# An antibody Fv against an ArsR-type helix-turn-helix domain

The surface covered by the binder ran from a helix bearing glutamates and leucines, across neighbouring strands, to a proline-containing loop. It belonged to an HTH arsR-type domain-containing protein from the Parcubacteria group. All structures and binding effects described here were predicted by computer rather than measured.

Target sequence: MRFDSPEADLIFTALGNKTRRRILQRLSQKPARSISELARAFGISNTAASNQIKILEQAELVIRSQRGKYNHVILAPERTLEILLAIASQFS

Starting Fv: VH: DVQLKQSGPGLVQPSQSLSITCTVSGFSGTSYYDHWVRQSPGKGLEWLGVIFATGVTNYNAAFISRLTISKDNSKSQVFFKMNSLQANDTGIYYCGRNDYRGGMSYWGQGTSVTVSS VL: DIQMTQTTSSLSASLGDRVTISCRASQDINLLLNWYQQKPDGTVKLLIYYAANLQSGVPSRFSGSGSGTDYSLTISNLEQEDIATYFCQQLFSRTRTFGGGTKLEIK

Predicted structure:
């Protein structure tokens, strides 16, 4: 990832919001079964939660996984590791 | 049509180095990771490491002292080098590419490596 | 490292059968599990990613399920081309690990 690229803009936009960072931290513990579960957990509307998840998906930080009647939200593990290592390499 | 084409020697002397080149064609994504995996009769499938599009690497700790993964984006090539091979390094070595979803969606044909005594 | 266990190393079934292959992780891996098919000629392809998502181009008779430490691959309506060894892989930890494989044969 180049820091001056459109890809980097999506990633830093996604990470530049407190609610989205808290959603990612929650997802690092376990997947959410639905956007509604996240909406309840964070005290926001389903529409607001859906918008936050769309932003996270555009940055490829989360994945949607349909399992029966539920469409899970899952943290994308390789993407988060890639970002961490890329940032560290810029300062070493 | 995405293809990963592997080249490299099939027979290696003990204590020598193994080098494999994986050439990728037909891929049009920007978020991708190139993995190396080997398969041996005694240990099955083992993940060896990954190189990200940026050139940053993550290695299996058991191999980090003798493994180097690198790439040349201008040639769409990924390079695998492992030093100090012994008999138990005999196996089939694969390169693979995935997008951000974390699955190796595309696999090379495999390079059969025999470390003779 | 996270250990991935496929207790059934070999399995025989008839054409048309429904087959379930199991995979157990040594700790909760949060749906971060993939399934791969390796044909007898050595070619490998991804079937299922993140426990239940079908990879593009994979027949719908393949499905994945499970959560926590216990996961399954199901093949409905078994076909001759499904003769292969099936591997699970966890992606929860930095070091990815594979199960030992389950070889599927047609009676």

Binder residues are labelled heavy or light and numbered sequentially along each chain, not by an antibody scheme. At the start, the heavy chain covered target E78, L81, E82 and L85 on the helix, while its CDR-H3 reached target E60 and I63. The light chain spanned target P31, the strand residues I63, S65, R67, H72 and I74, and the near end of the helix. Each variant was made from, and compared with, the best design so far, called the baseline.

## The helix from target P77 to L85

For light L32->A, the predicted binding verdict was no real change. The leucine had rested against target P77, whereas alanine made no lasting contact. Light L31 also lost touch with target I74, and heavy S31 lost its hydrogen bond to target E7. These contacts appeared dispensable, and the starting design remained the baseline.

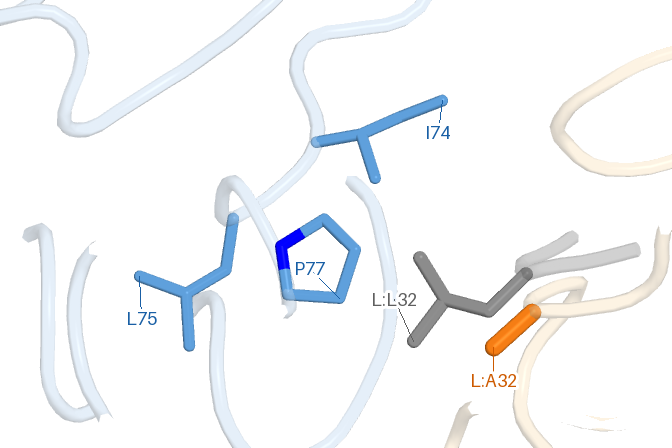
Light L32->A near target I74, L75 and P77, with the old side chain in gray, the new one in orange and target residues in blue. Only one of the repeated predictions is pictured each time, with dashes for its possible hydrogen bonds; a bond that most other predictions lack is treated as absent in the text.

The heavy F52->L + heavy T57->G variant was predicted to be less able to bind. The phenylalanine had lain against target L81 and E82, while the threonine only grazed L85. The variant could not be placed reliably on the target. A smaller side chain at heavy 52 may have covered the helix less well, but glycine could also have loosened the loop.

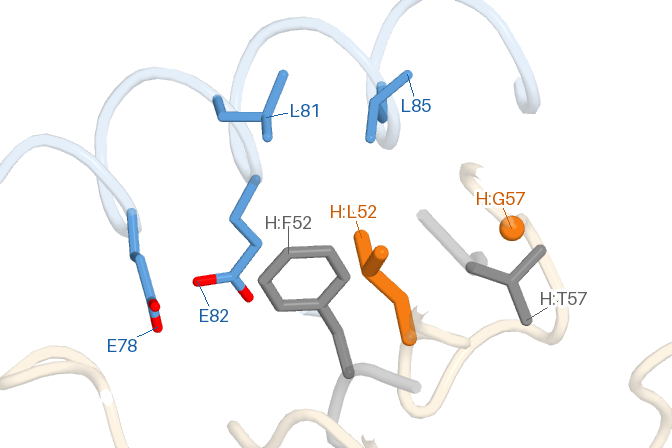
Heavy F52->L + heavy T57->G beside target E78, L81, E82 and L85.

The computed outcome of light R94->K was essentially neutral, and it was not kept. Lysine leaned on target L81 just as arginine had. Both carry a hydrocarbon stem below the charge, which was probably what the leucine needed.

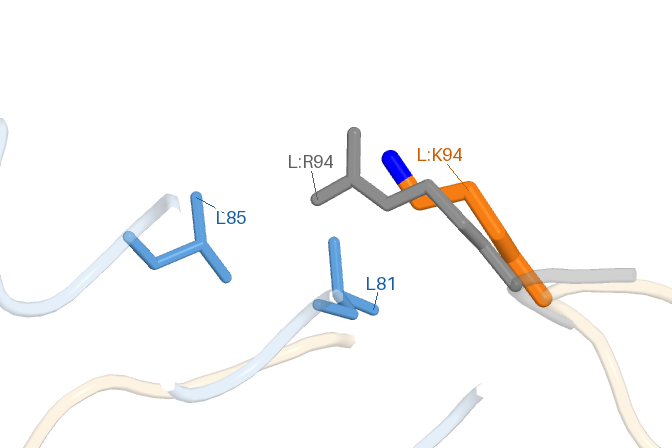
Light R94->K beside target L81 and L85.

## CDR-H3 and the loops around it

With heavy Y100->N, predicted affinity fell below that of the baseline. The tyrosine had lain across target E60 and I63, and the asparagine variant gave no trustworthy model of the complex. A small polar amide was plausibly a poor replacement for a ring with a nonpolar face.

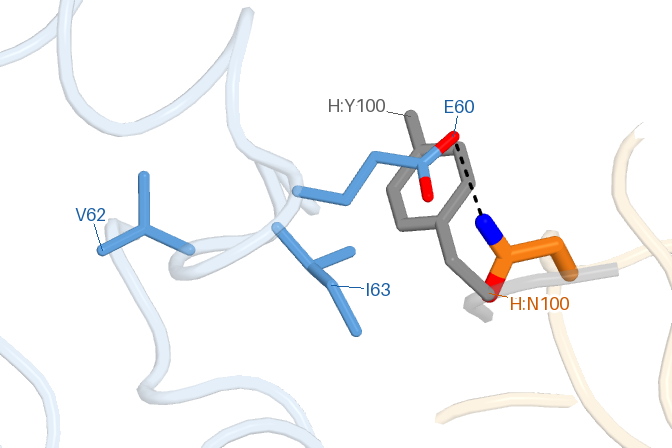
Heavy Y100->N near target E60, V62 and I63.

Given heavy V56->Y + heavy N98->T, the complex was expected to form about as readily as before. Valine had touched target L85, whereas tyrosine reached along the helix to A86 and S89, hydrogen bonding to the serine. Threonine only brushed target E78, to which asparagine had hydrogen bonded, and the bond from heavy S31 to target E7 disappeared. Gains and losses may have cancelled, or none mattered much. The baseline stayed.

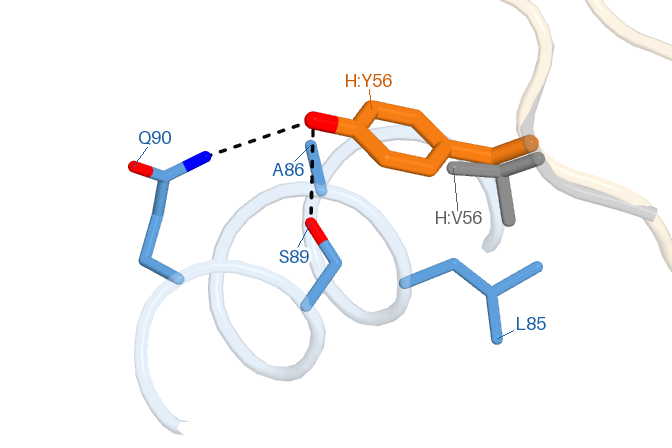
Heavy V56->Y near target L85, A86, S89 and Q90.

For heavy G102->P, the modelled verdict was much weaker binding. The glycine had made only glancing contact with target E78, and with proline no convincing arrangement of the complex emerged. So slight a contact could hardly explain the loss. More likely, proline restricted the backbone and disturbed the shape of CDR-H3.

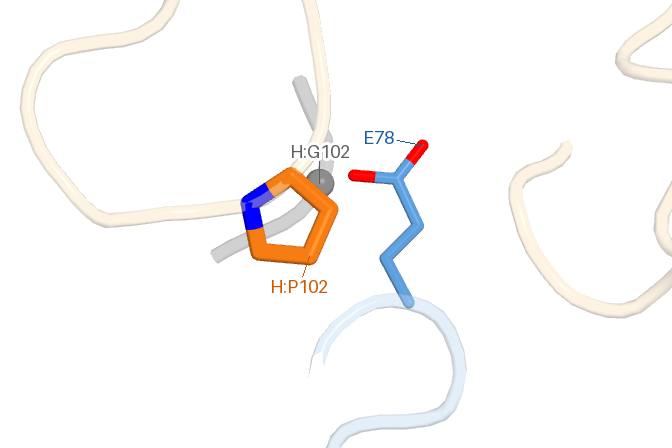
Heavy G102->P beside target E78.

The heavy V56->S + light L32->V variant was predicted to be about as able to bind as the baseline, and was set aside. Serine still met target L85 and valine still met target P77, although heavy S31 again lost its bond to target E7. Both positions seemed to tolerate smaller side chains.

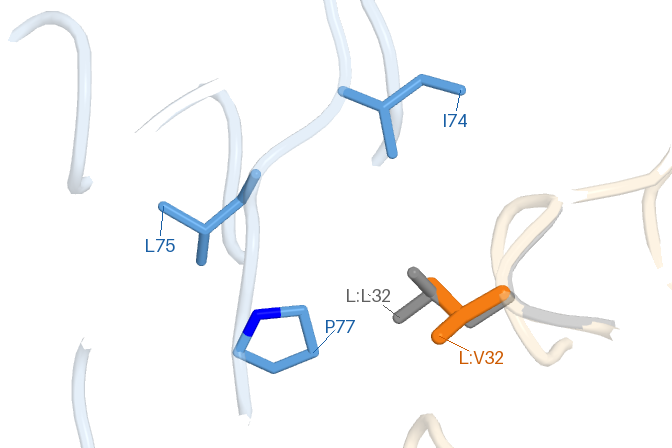
Light L32->V near target I74, L75 and P77.

The predicted outcome of heavy G102->S + light N53->S + light R96->K was little change, and none was kept. Heavy S102 made no persistent contact. Light S53 preserved the hydrogen bond to target S65, and light K96 the salt bridge to target E78, though each lost its predecessor's packing. Heavy V56 gained contact with target A86, while heavy Y33 let go of target E82 and heavy S31 of target E7. Serine, which leaves the backbone freer than proline does, appeared acceptable at heavy 102.

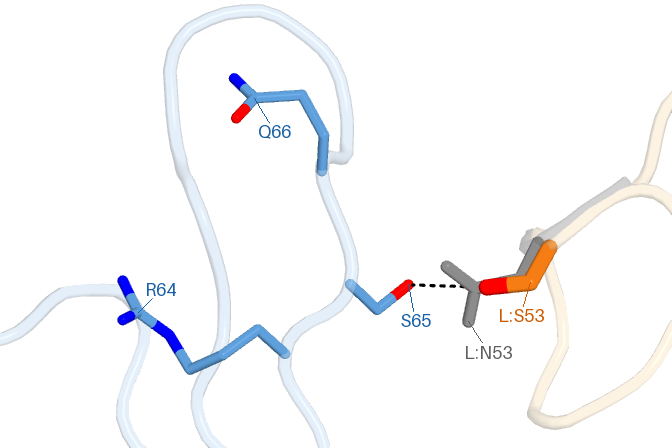
Light N53->S beside target R64, S65 and Q66.

## Around target E78

With heavy N98->G, predicted affinity rose, and this variant became the baseline. Asparagine had hydrogen bonded to target E78, whereas glycine made no sustained contact. Heavy S31 also lost its bonds to target E7 and E60, and light L31 its contact with target I74. The contacts did not explain the gain, although they suggested that the asparagine's hydrogen bond had been worth little.

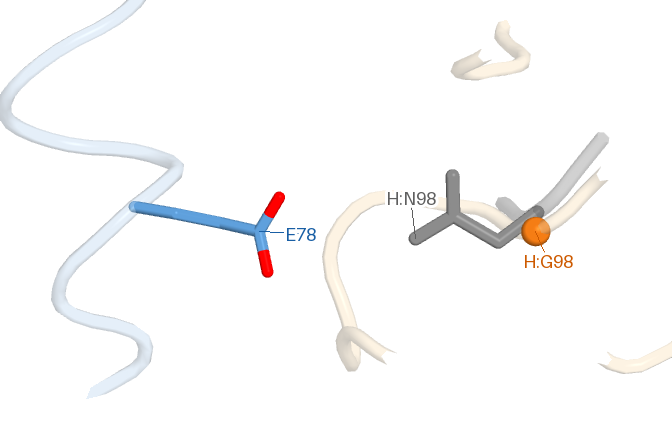
Heavy N98->G beside target E78.

Given heavy Y33->H + heavy G103->N + light L32->Q, the complex was expected to form less readily. Histidine kept the hydrogen bond to target E82 but lacked the tyrosine's packing against E78 and E82. Heavy N103 lost the glycine's faint touch on target E78, light Q32 still met target P77, and light L31 regained target I74. Poorer coverage of the helix was one possible cause, but the three substitutions could not be separated.

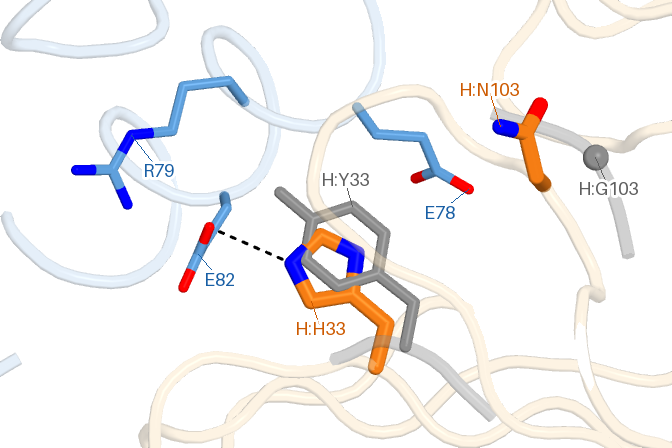
Heavy Y33->H + heavy G103->N near target E78, R79 and E82.

For heavy N58->M + heavy R101->L + light R96->Y, the computed verdict was a large loss of binding. In the baseline, heavy N58 had touched target L81, heavy R101 had lain against target I63, and light R96 had formed a salt bridge with target E78. The variant had no dependable placement to inspect. Removing two positive charges beside an acidic patch may have been costly, but no single substitution could be blamed.

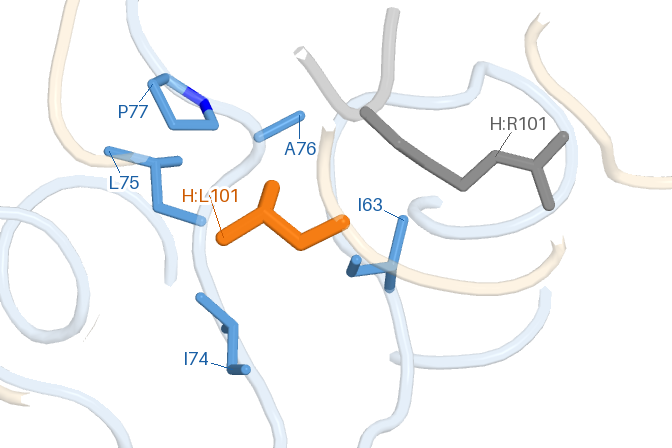
Heavy R101->L near target I63, I74, L75, A76 and P77.

## CDR-L1 against target P31, R67 and H72

The light L31->G variant was predicted to be about as able to bind, and the baseline stayed. Leucine had contacted target P31, R67 and H72, while glycine scarcely reached R67. Since so much contact could go without penalty, a purely hydrophobic side chain probably gained little from this partly polar site.

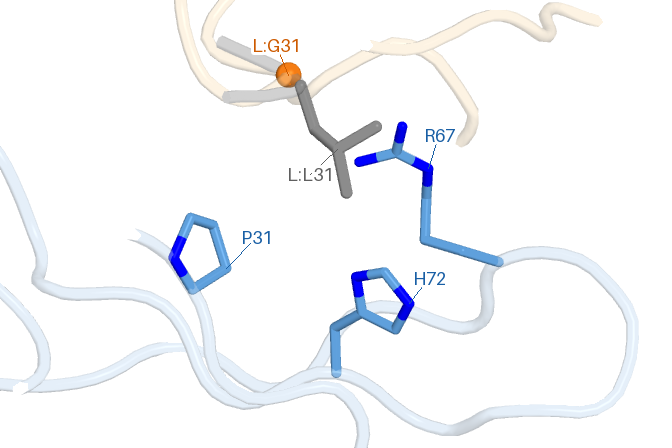
Light L31->G beside target P31, R67 and H72.

The modelled outcome of light N30->I + light L31->Y + light L32->F was no appreciable change. Isoleucine kept contact with target K30 and P31 but could not repeat the asparagine's hydrogen bond to the backbone of Q29. Tyrosine touched only target H72, and phenylalanine took the leucine's place against P77. Elsewhere, light Y50 traded target I63 for S65, and heavy F52 gained target E78. Extra hydrophobic bulk brought no evident benefit and was not kept.

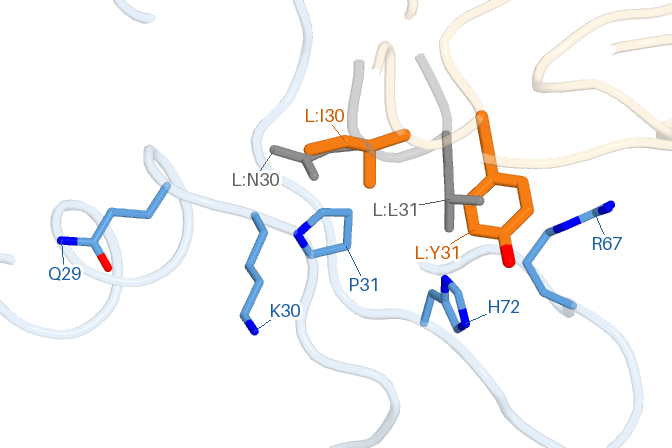
Light N30->I + light L31->Y near target Q29, K30, P31, R67 and H72.

With light L31->E + light F92->L, predicted affinity increased, and both were carried forward. Glutamate kept the leucine's contact with target P31 while forming a salt bridge to R67 and a hydrogen bond to H72. Light L92 just reached target P77, where phenylalanine had made no regular contact. Light N53 gained packing against target S65, and light N30 lost target K30. Charge complementarity was the likeliest explanation, since neither glycine nor tyrosine could offer it, but the glutamate was never tested alone.

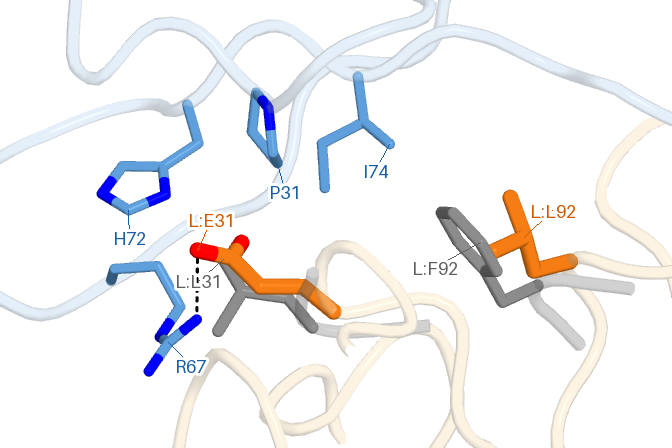
Light L31->E + light F92->L near target P31, R67, H72 and I74.

## Between target E60 and E82

Given heavy G98->K + heavy Y100->P + light L32->A, the complex was expected to form more readily, and all three entered the baseline. Where glycine had offered nothing, lysine lay along target E78 and formed a salt bridge with it. Heavy Y100 had by then been touching target E60, A76 and R79, of which proline kept only E60. Light A32 barely reached target P77, where leucine had met both I74 and P77.

In addition, heavy H35 gained a hydrogen bond to target E78, and heavy R101 gained packing and a salt bridge with target E60. Better pairing of these glutamates plausibly drove the gain, though the credit belonged to the set. Unlike the earlier asparagine, proline offered a nonpolar ring at heavy 100 and may also have steadied the loop.

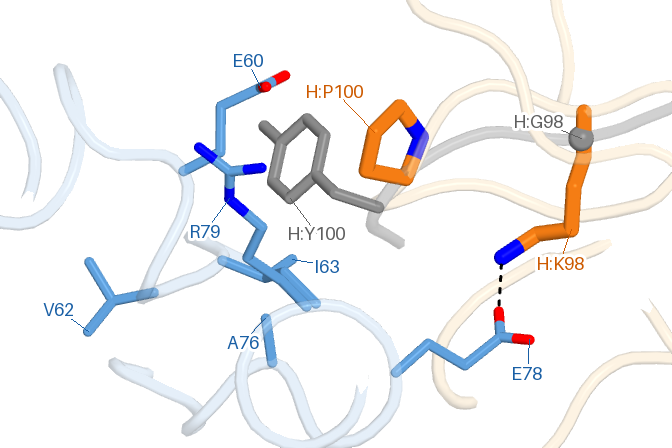
Heavy G98->K + heavy Y100->P near target E60, V62, I63, A76, E78 and R79.

For light R96->Y, the predicted verdict was improved binding, making this the new baseline. Tyrosine kept the packing against target E78 but gave up the salt bridge. Heavy S31 regained its bond to target E60, while heavy R101 lost its salt bridge there and light L91 lost contact with target E78. With heavy K98 already pairing with E78, a second positive charge may have been redundant. The earlier, unfavourable variant containing this tyrosine had lacked that lysine and carried two other substitutions.

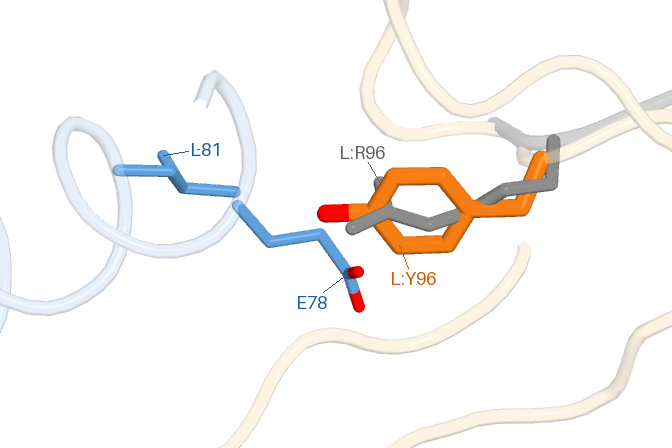
Light R96->Y beside target E78 and L81.

The light Y50->L + light Y96->F variant was predicted to be far less able to bind. Light Y50 had spanned target I63, I74 and P77, whereas leucine reached only I63. Phenylalanine still lay against target E78. Heavy S31 and heavy P100 lost their contacts with target E60, and the unfavourable approach of heavy D99 to that glutamate also disappeared. Uncovering the hydrophobic patch seemed the likelier cause, although the missing hydroxyl at light 96 could have contributed.

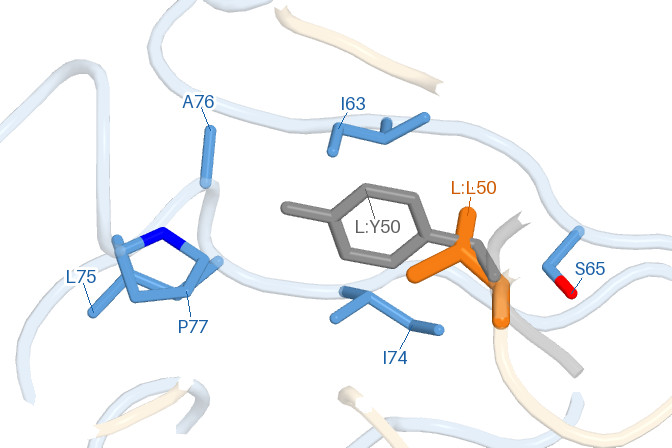
Light Y50->L near target I63, S65, I74, L75, A76 and P77.

The computed outcome of heavy F52->S was a large loss of binding. Serine touched and hydrogen bonded to target E82 but left L81, which the phenylalanine had covered. The hydrogen bonds from heavy A53 and heavy T54 to target E82 vanished too. The ring therefore appeared both to bury the leucine and to position its loop, consistent with the earlier loss in the variant carrying leucine here.

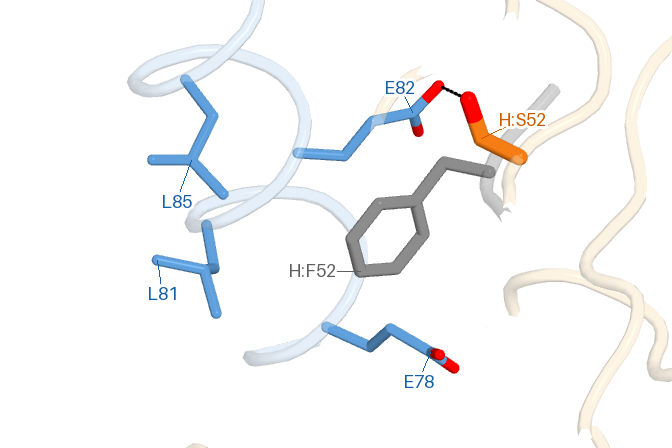
Heavy F52->S beside target E78, L81, E82 and L85.

## The interface as a whole

The best design was the baseline established by light R96->Y. It differed from the start by heavy N98->K + heavy Y100->P + light L31->E + light L32->A + light F92->L + light R96->Y. Its predicted binding was far better than that of the starting Fv, and its interface was modelled with confidence.

Best design: VH: DVQLKQSGPGLVQPSQSLSITCTVSGFSGTSYYDHWVRQSPGKGLEWLGVIFATGVTNYNAAFISRLTISKDNSKSQVFFKMNSLQANDTGIYYCGRKDPRGGMSYWGQGTSVTVSS VL: DIQMTQTTSSLSASLGDRVTISCRASQDINEALNWYQQKPDGTVKLLIYYAANLQSGVPSRFSGSGSGTDYSLTISNLEQEDIATYFCQQLLSRTYTFGGGTKLEIK

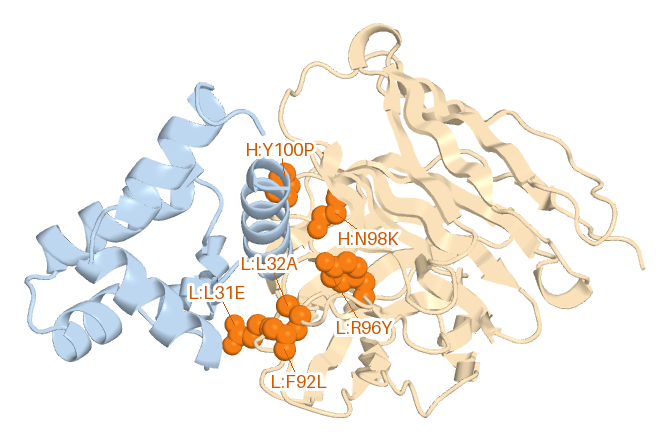
The whole final complex, with the target in pale blue, the binder in pale orange and side chains that differ from the start as orange spheres.

The predictions favoured broad aromatic side chains over the target's hydrophobic patches. The clearest case was phenylalanine at heavy 52 against target L81 and E82, supported by hydrogen bonds to E82 from heavy Y33, A53 and T54. Tyrosine at light 50 across target I63, I74 and P77 also seemed important, although it was only changed as part of a pair.

At the charged sites, the favoured designs placed glutamate at light 31 against target R67 and H72, and lysine at heavy 98 against target E78, with tyrosine at light 96 alongside. Heavy P100 and R101 covered target E60 and I63. Light 32 and heavy 56 tolerated varied side chains, and light 94 accepted either arginine or lysine.

The predictions argued against shrinking heavy F52 or light Y50, placing asparagine at heavy 100, or putting proline at heavy 102. They gave no reason to add hydrophobic bulk to CDR-L1, where the target seemed better served by a complementary charge.